Nanobody designs against a Nitrospirota HPt domain

The target was an HPt domain-containing protein from Nitrospirota, possibly one domain of a longer chain.

Target sequence: MEGGKDDGKIVVTVDSKFKDRMPKFLQSRQKDAKEMEDSVKQGDYPSIKMQGGMIKKSSETFGLEDLKNLGQAIETAANLKDSGKIKELLQQYSDYVSKLEIQC

Its site was mostly helical, with charged and polar side chains surrounding methionines and phenylalanines. The binder was a 115-residue nanobody.

Starting design: QVQLQESGGGLVQAGGSLRLSCAASGSISENSLMTWYRQAPGKQREWVATMLDESEADYASSVEGRFTLSRDNAKNTVYLQMNSLKPEDTAVYYCNLRTWFDRYWGQGTQVTVSS

Here is the predicted structure of the unmutated complex.
Amino acid sequence: MEGGKDDGKIVVTVDSKFKDRMPKFLQSRQKDAKEMEDSVKQGDYPSIKMQGGMIKKSSETFGLEDLKNLGQAIETAANLKDSGKIKELLQQYSDYVSKLEIQC
Amino acid sequence: QVQLQESGGGLVQAGGSLRLSCAASGSISENSLMTWYRQAPGKQREWVATMLDESEADYASSVEGRFTLSRDNAKNTVYLQMNSLKPEDTAVYYCNLRTWFDRYWGQGTQVTVSS
Repeated sequence: MEGGKDDGKIVVTVDSKFKDRMPKFLQSRQKDAKEMEDSVKQGDYPSIKMQGGMIKKSSETFGLEDLKNLGQAIETAANLKDSGKIKELLQQYSDYVSKLEIQC
Repeated sequence: QVQLQESGGGLVQAGGSLRLSCAASGSISENSLMTWYRQAPGKQREWVATMLDESEADYASSVEGRFTLSRDNAKNTVYLQMNSLKPEDTAVYYCNLRTWFDRYWGQGTQVTVSS
């Protein structure tokens, strides 16, 4: 893992041209785990697959490699309807996002 | 801010057709997904179809071959053509717009298929 991890924070640098979009982007990511957990309860795997794919694509655009990989993993697990794997990944996702600091 | 307005629901006999519309107002990013869900009384919300791009869509197995998505970019509108309707298609149909930052829902439009 990259960045300043000593205090439990994960610091990632994003191109300054994206500076104005990063606060709302991070705010949206902080809601993802709860919303996808609710979708697991409803058996709504297509919605989880779509959200995982959008996390992957948006994170790729912003150069957020770890977040991109988490989005890909969630998308794959949802496509397989693997609720156990999804729950595991959502815990990892929630933990990662809670520690994430984006610097532009 | 985006607002979604569904229309085109109604009462139809089994075997009939309806076309639902979802019109979006406001600024919409290019990377948005337009999705139809439905919810029958006493049941959980069910994914129906997602518009992947101008000509590509993904469908639930229960509607594939009967339902077709299309898009009119000039009107910011997605259409769900529903053919060969069955009583089990009876539900409130909801339009959803998913962006990188936000999620928007329409109010829903009732589809009732009588046997």

Numbering runs sequentially along each chain and follows no antibody scheme. All structures and binding effects here are computed estimates, and none was measured. Each design was made from, and compared with, the best one so far, called the baseline. Replacements always refer to the binder.

1. N31->D in CDR1 was paired with A57->T in CDR2. N31 had grazed target M54, while A57 had no steady contact. As a result of the pair, predicted affinity was lost. D31 formed a salt bridge with target K57 and T57 brushed target M50, but the hydrogen bond from binder Y37 to target S47 disappeared. Such losses elsewhere may have outweighed the new charge pair.

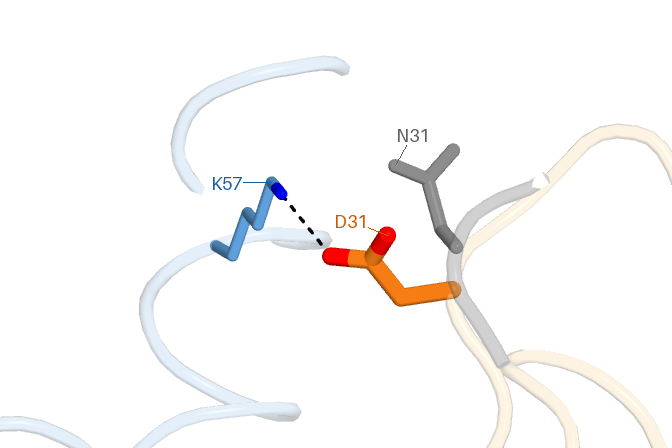
N31->D beside target K57, with the old side chain gray, the new one orange and target residues blue, as in all close-ups. Dashes in these pictures mark polar contacts in a single prediction; the text counts only contacts that most of the models share.

2. F101->E and R103->K changed CDR3. F101 had rested against target R21, K24 and F25; R103 had bridged to target D32 and E35 and hydrogen-bonded to Q51. Placed in the baseline, these replacements shifted modelled binding very unfavorably. E101 gained a salt bridge to target R21, but K103 held only E35. Losing an aromatic ring and arginine's broad hydrogen-bonding head could both have contributed.

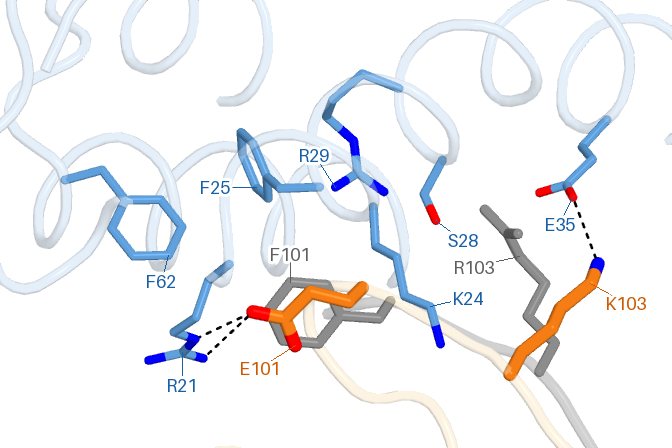
F101->E and R103->K with target R21, K24, F25, S28, R29, E35 and F62.

3. This design combined N31->I, D58->S in CDR2 and T99->D in CDR3. N31 and T99 had skimmed target M54, and D58 had skimmed target K49. Predicted affinity was logged as much worse. I31 found no steady partner, S58 lay against target P46, and D99 stayed at the edge of M54. The slight contacts involved did not explain so large a drop.

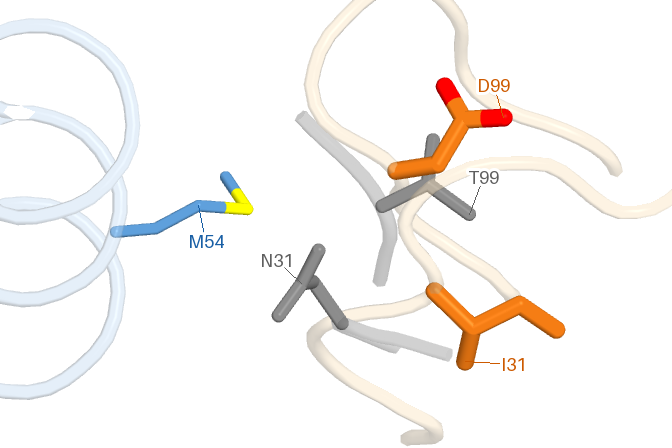
N31->I and T99->D near target M54.

4. T99->L, W100->S and R103->Y all fell in CDR3. Alongside the contacts of T99 and R103, W100 had covered target S58, T61 and F62, with a backbone hydrogen bond to R29. Per the run, the set appeared to compromise predicted binding severely. No reliable pose emerged, so new contacts could not be read. Removing a large ring and an acid-binding charge together plausibly left the loop poorly anchored.

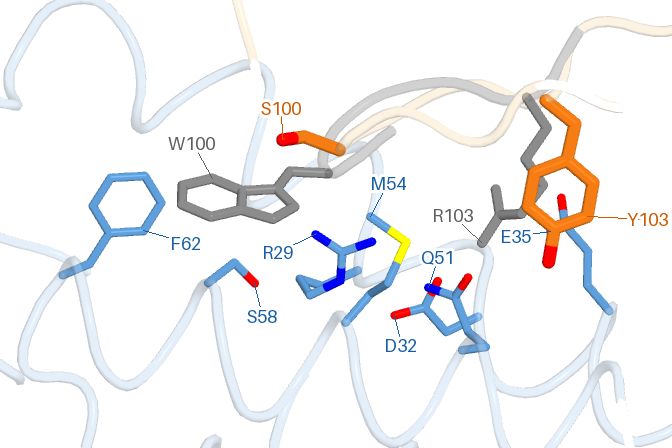
W100->S and R103->Y laid onto the baseline pose, with target R29, D32, E35, Q51, M54, S58 and F62.

5. N31->E accompanied R98->E and D102->E in CDR3. N31 had been marginal, R98 had hydrogen-bonded to target Q51 and leaned on M54, and D102 had paired with target K24. With these replacements, much predicted affinity was lost. E31 and E102 formed salt bridges with target K57 and K24, respectively, but E98 lacked the Q51 bond. An acid at 98 probably suited the neighborhood of target D32 and E35 poorly.

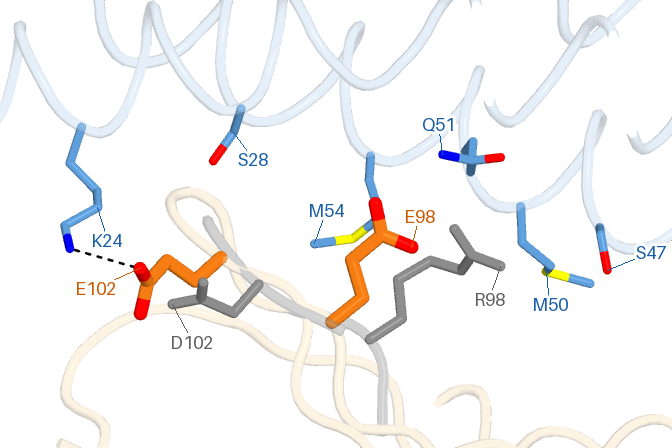
R98->E and D102->E with target K24, S28, S47, M50, Q51 and M54.

6. N31->P and L33->I in CDR1 joined F101->Y. N31 had brushed target M54, L33 had sat on target M50 and M54, and F101 had made a backbone hydrogen bond to target S28 besides its ring contacts. In the baseline, the trio shifted computed binding sharply for the worse. I33 kept the methionines and P31 grazed target K57; Y101 added target F62 but lost the S28 bond. With so much packing preserved, the cause was unclear.

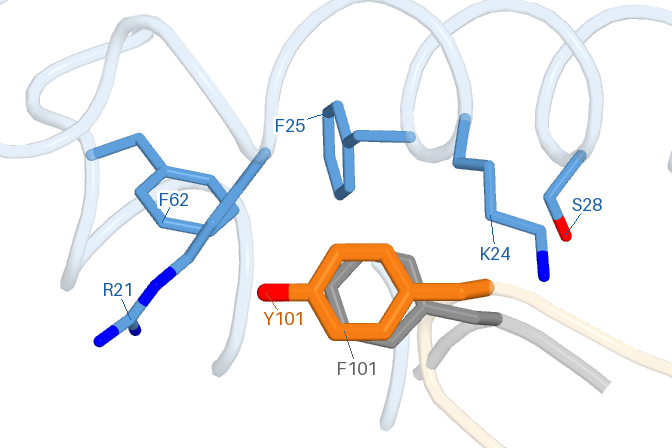
F101->Y with target R21, K24, F25, S28 and F62.

7. R98->Q, T99->N and F101->Y came next. The old residues had touched target Q51 and M54, the edge of M54, and the patch around F25, respectively. The logged prediction was far weaker affinity. Q98 preserved the arginine's contacts and N99 remained peripheral, while Y101 lost target R21. Removing positive charge near the target's acids may have mattered, although the contacts changed little.

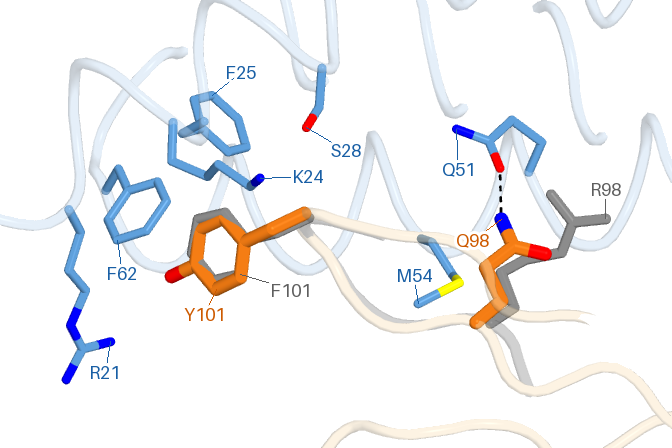
F101->Y and R98->Q with target R21, K24, F25, S28, Q51, M54 and F62.

8. T35->L, at the end of CDR1, was combined with T99->V and F101->Y. The threonines had only skimmed target M50 and M54, respectively, whereas F101 lay against the F25 patch. The run indicated severely compromised binding in the model. The complex had no dependable pose. Every design carrying Y101 had now fared badly, suggesting an unwelcome hydroxyl, but it was never tested alone.

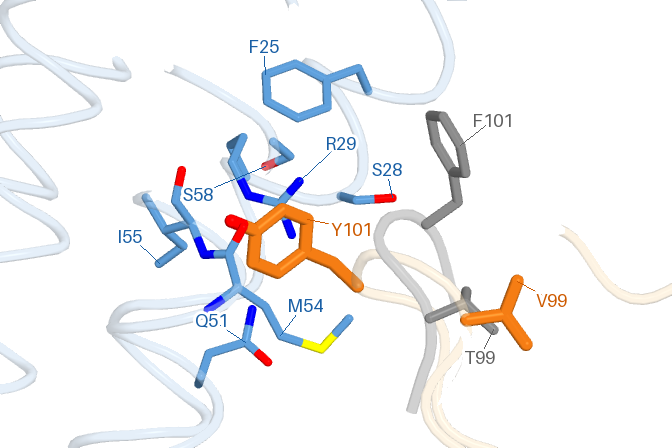
F101->Y and T99->V superposed on the baseline pose, with target F25, S28, R29, Q51, M54, I55 and S58.

9. N31->Y, L33->S and T99->S replaced residues near target M54, of which only L33 had pressed firmly on it and on M50. As a result, expected affinity fell steeply. S33 retained only target M50, Y31 had no steady contact, and S99 still just grazed M54. A small polar serine probably covered the greasy methionines less well than leucine.

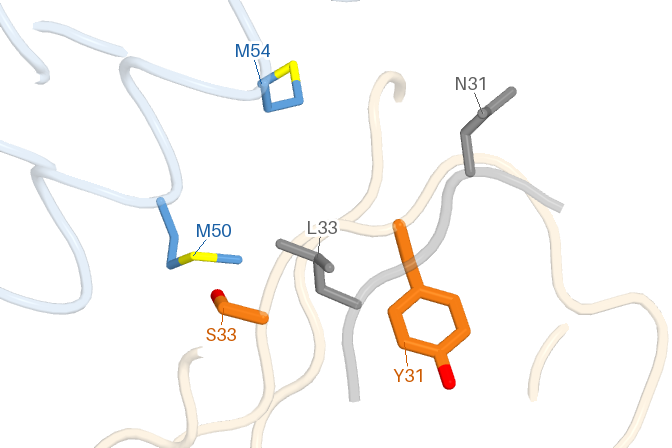
L33->S and N31->Y beside target M50 and M54.

10. L33->I was paired with D102->N. L33 had covered the target methionines, and D102 had formed a salt bridge with target K24. Introduced into the baseline, the pair shifted predicted binding unfavorably. I33 kept M50 and M54, but neutral N102 only brushed target K24 and S28. The missing charge pair was a likely cost, though isoleucine's different branching could also have contributed.

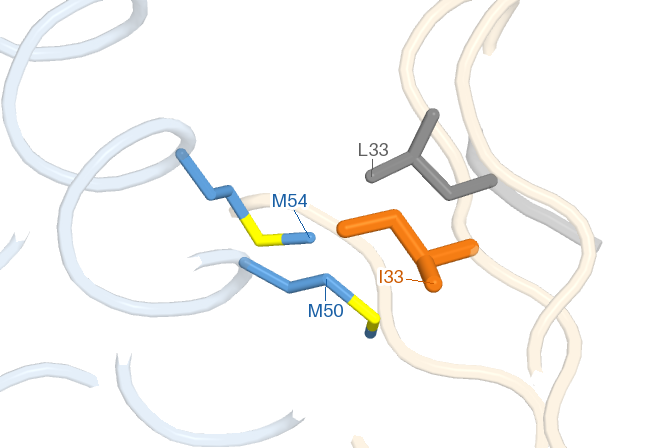
L33->I against target M50 and M54.

11. N31->D was combined with E56->N in CDR2 and R98->K. N31 had grazed target M54, E56 had no steady partner, and R98 had held target Q51 and M54. Computed affinity was logged as worse. D31 paired with target K57 and K98 with target E35, while N56 stayed free. Binder R103, however, lost its bridge to target D32, and K98 lay near the like-charged target R29, possibly offsetting the gains.

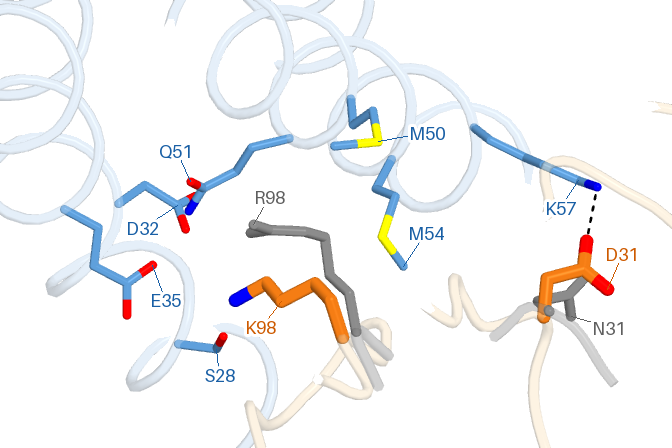
R98->K and N31->D with target S28, D32, E35, M50, Q51, M54 and K57.

12. This design carried L33->Q, D58->L and R103->Q. L33 had rested on the target methionines, D58 had skimmed target K49, and R103 had engaged target D32, E35 and Q51. Per the run, predicted binding suffered heavily. Q33 lost target M50, L58 made no steady contact, and Q103 scarcely reached E35. Binder R98 picked up an E35 salt bridge, apparently too little to offset the lost charge and packing.

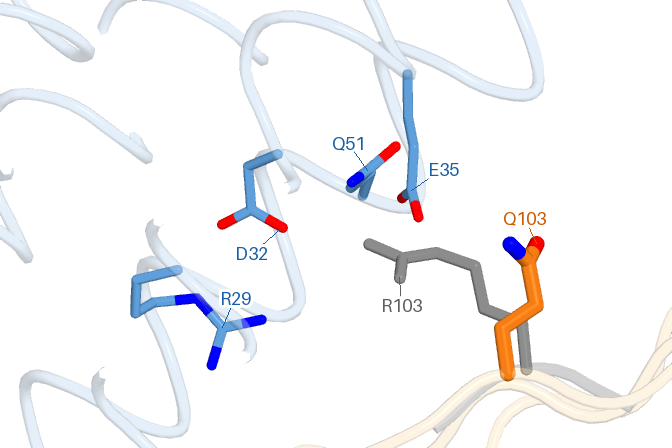
R103->Q with target R29, D32, E35 and Q51.

13. N31->D and R98->K returned, now with S32->T in CDR1. N31 had brushed target M54, S32 had no steady contact, and R98 had touched target Q51 and M54. As a result of this set, predicted affinity was gained, and the design became the baseline. The pose shifted: K98 bridged to target D32 and E35 and hydrogen-bonded to S28, D31 paired with target K57, and T32 skimmed target M50 and M54. Binder L33 traded M54 for target S47, and framework R45 and W47 gained backbone hydrogen bonds to target Q42. Design 11 had shared D31 and K98, so the gain seemed to depend on context, perhaps on T32 favoring the new pose.

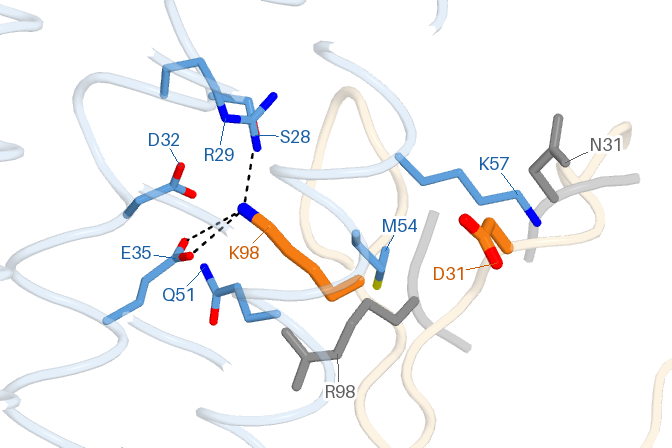
R98->K and N31->D with target S28, R29, D32, E35, Q51, M54 and K57.

14. D31->Y, M51->F in CDR2 and W100->Y were made in the new baseline. D31 had paired with target K57, M51 had grazed target M50, and W100 had spanned target M54, K57, S58, T61 and F62. Together they shifted modelled binding very unfavorably. No trustworthy pose remained. The lost charge, smaller ring at 100 and added bulk at 51 were all possible causes.

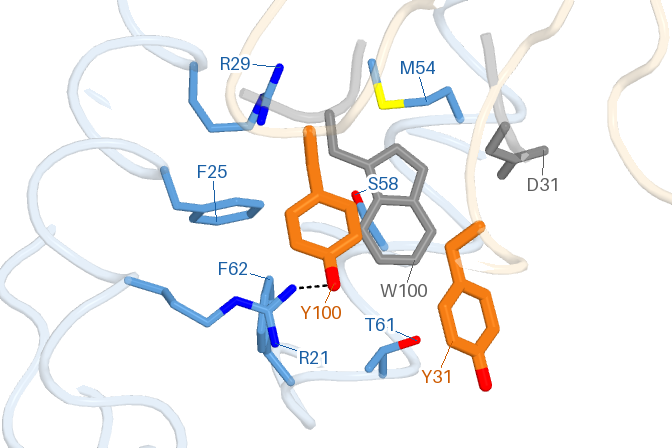
W100->Y and D31->Y with target R21, F25, R29, M54, S58, T61 and F62.

15. K98->R and R103->K swapped the basic residues of CDR3. K98 had engaged target S28, D32 and E35, and R103 had held E35. Predicted affinity was logged as far worse. K103 kept E35, but R98 returned to target Q51 and M54, and the pose shifted, losing the framework's backbone bonds to target Q42. Net charge was unchanged, so side-chain shape and placement presumably mattered.

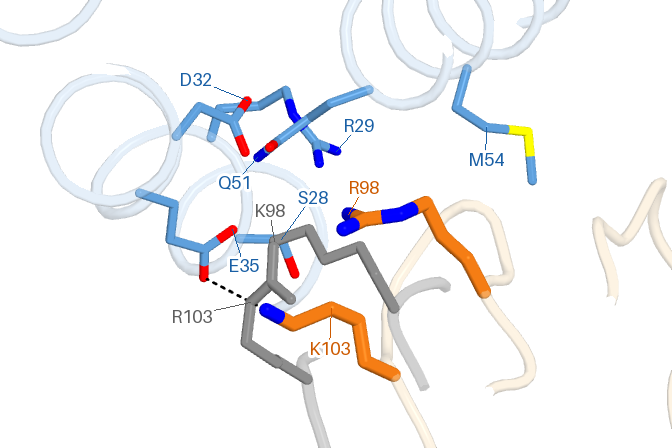
K98->R and R103->K with target S28, R29, D32, E35, Q51 and M54.

16. D31->L and L33->F accompanied D58->N. The old residues had contacted target K57, S47 and M50, and P46, respectively. The run pointed to badly compromised binding in the prediction. L31 touched K57 without a salt bridge, F33 added target Q51, N58 stayed on P46, and binder W100 lost K57. Extra hydrophobic bulk apparently could not substitute for the charge pair.

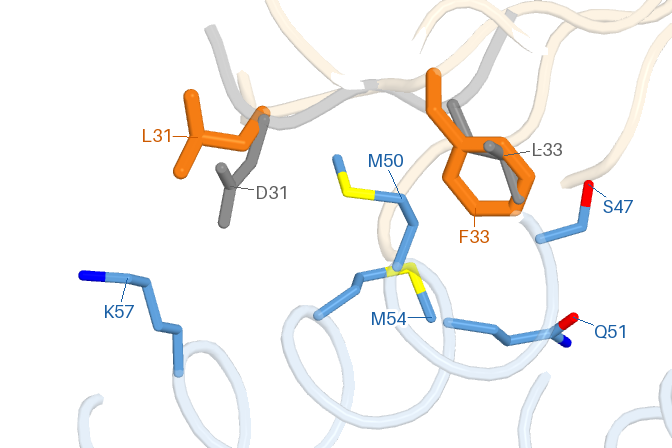
L33->F and D31->L with target S47, M50, Q51, M54 and K57.

17. L33->T joined W100->S and F101->E. L33 had touched target S47 and M50, while the rings had covered the surface around target F25, S58 and F62. With these replacements, expected affinity was lost. T33 kept only M50, S100 only its backbone bond to target R29, and E101 touched target K24 and S28. Binder K98 also lost target D32. Reduced packing was the likely cost, perhaps softened by a new bridge from binder D58 to target K81.

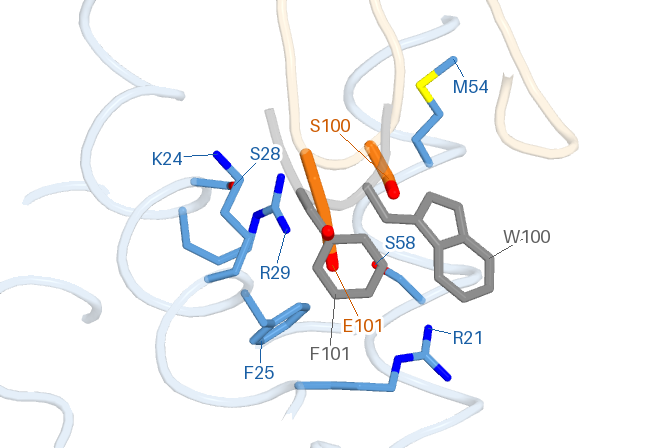
W100->S and F101->E with target R21, K24, F25, S28, R29, M54 and S58.

18. E56->N and D58->G changed CDR2. E56 had no steady partner, and D58 had lain against target P46. Placed in the baseline, the pair shifted predicted binding favorably and was carried forward. N56 remained free and G58 only grazed P46, while binder L52 settled on target M50. Shedding negative charge and bulk may have eased the approach near target D44 and P46, but neither replacement was isolated.

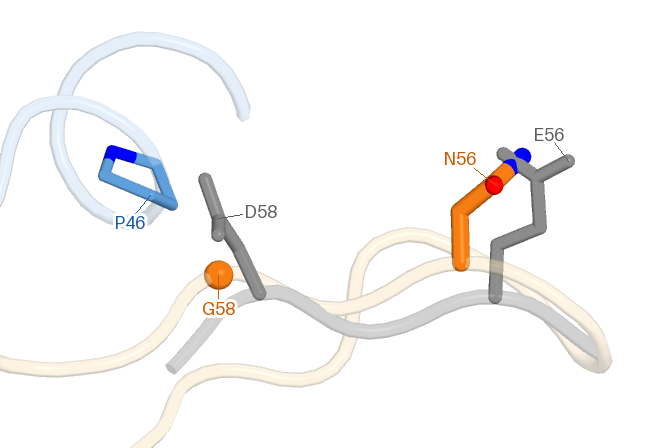
D58->G and E56->N near target P46.

Design 18 was the best overall, with far better predicted binding than the start and a confidently modelled interface. It carried N31->D, S32->T, E56->N, D58->G and R98->K.

Final design: QVQLQESGGGLVQAGGSLRLSCAASGSISEDTLMTWYRQAPGKQREWVATMLDESNAGYASSVEGRFTLSRDNAKNTVYLQMNSLKPEDTAVYYCNLKTWFDRYWGQGTQVTVSS

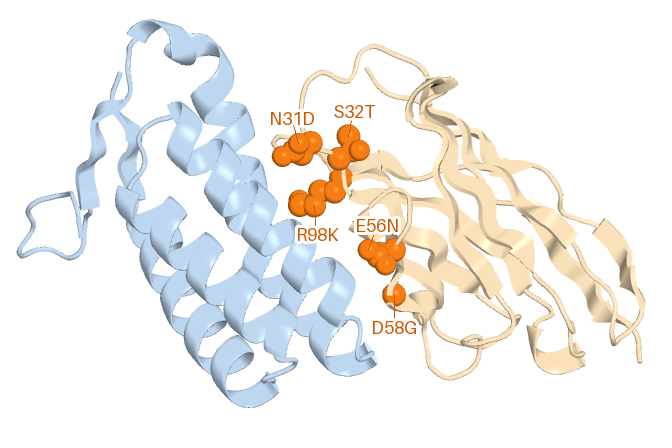
The final complex, with the target pale blue, the binder pale orange and side chains differing from the start as orange spheres.

The predictions favored a CDR3 with aromatic side chains flanked by matched charges. Binder W100 and F101 covered the target surface around F25, S58 and F62, K98 and R103 met the target's acidic D32/E35 patch, and D102 paired with target K24. In CDR1, they favored D31 facing target K57, in company with T32 and K98, and a leucine at 33 over target M50 and M54. Binder R45, W47, T50 and L52 held the target stretch from Q42 to M50, with glycine preferred at binder 58.

The predictions disfavored designs that shrank the rings or made them more polar, removed the positive charge at binder 98, or replaced L33, T99, D102 or R103, even conservatively. Because replacements always came in groups, these preferences applied most securely to combinations, and a new salt bridge did not by itself signal better predicted binding.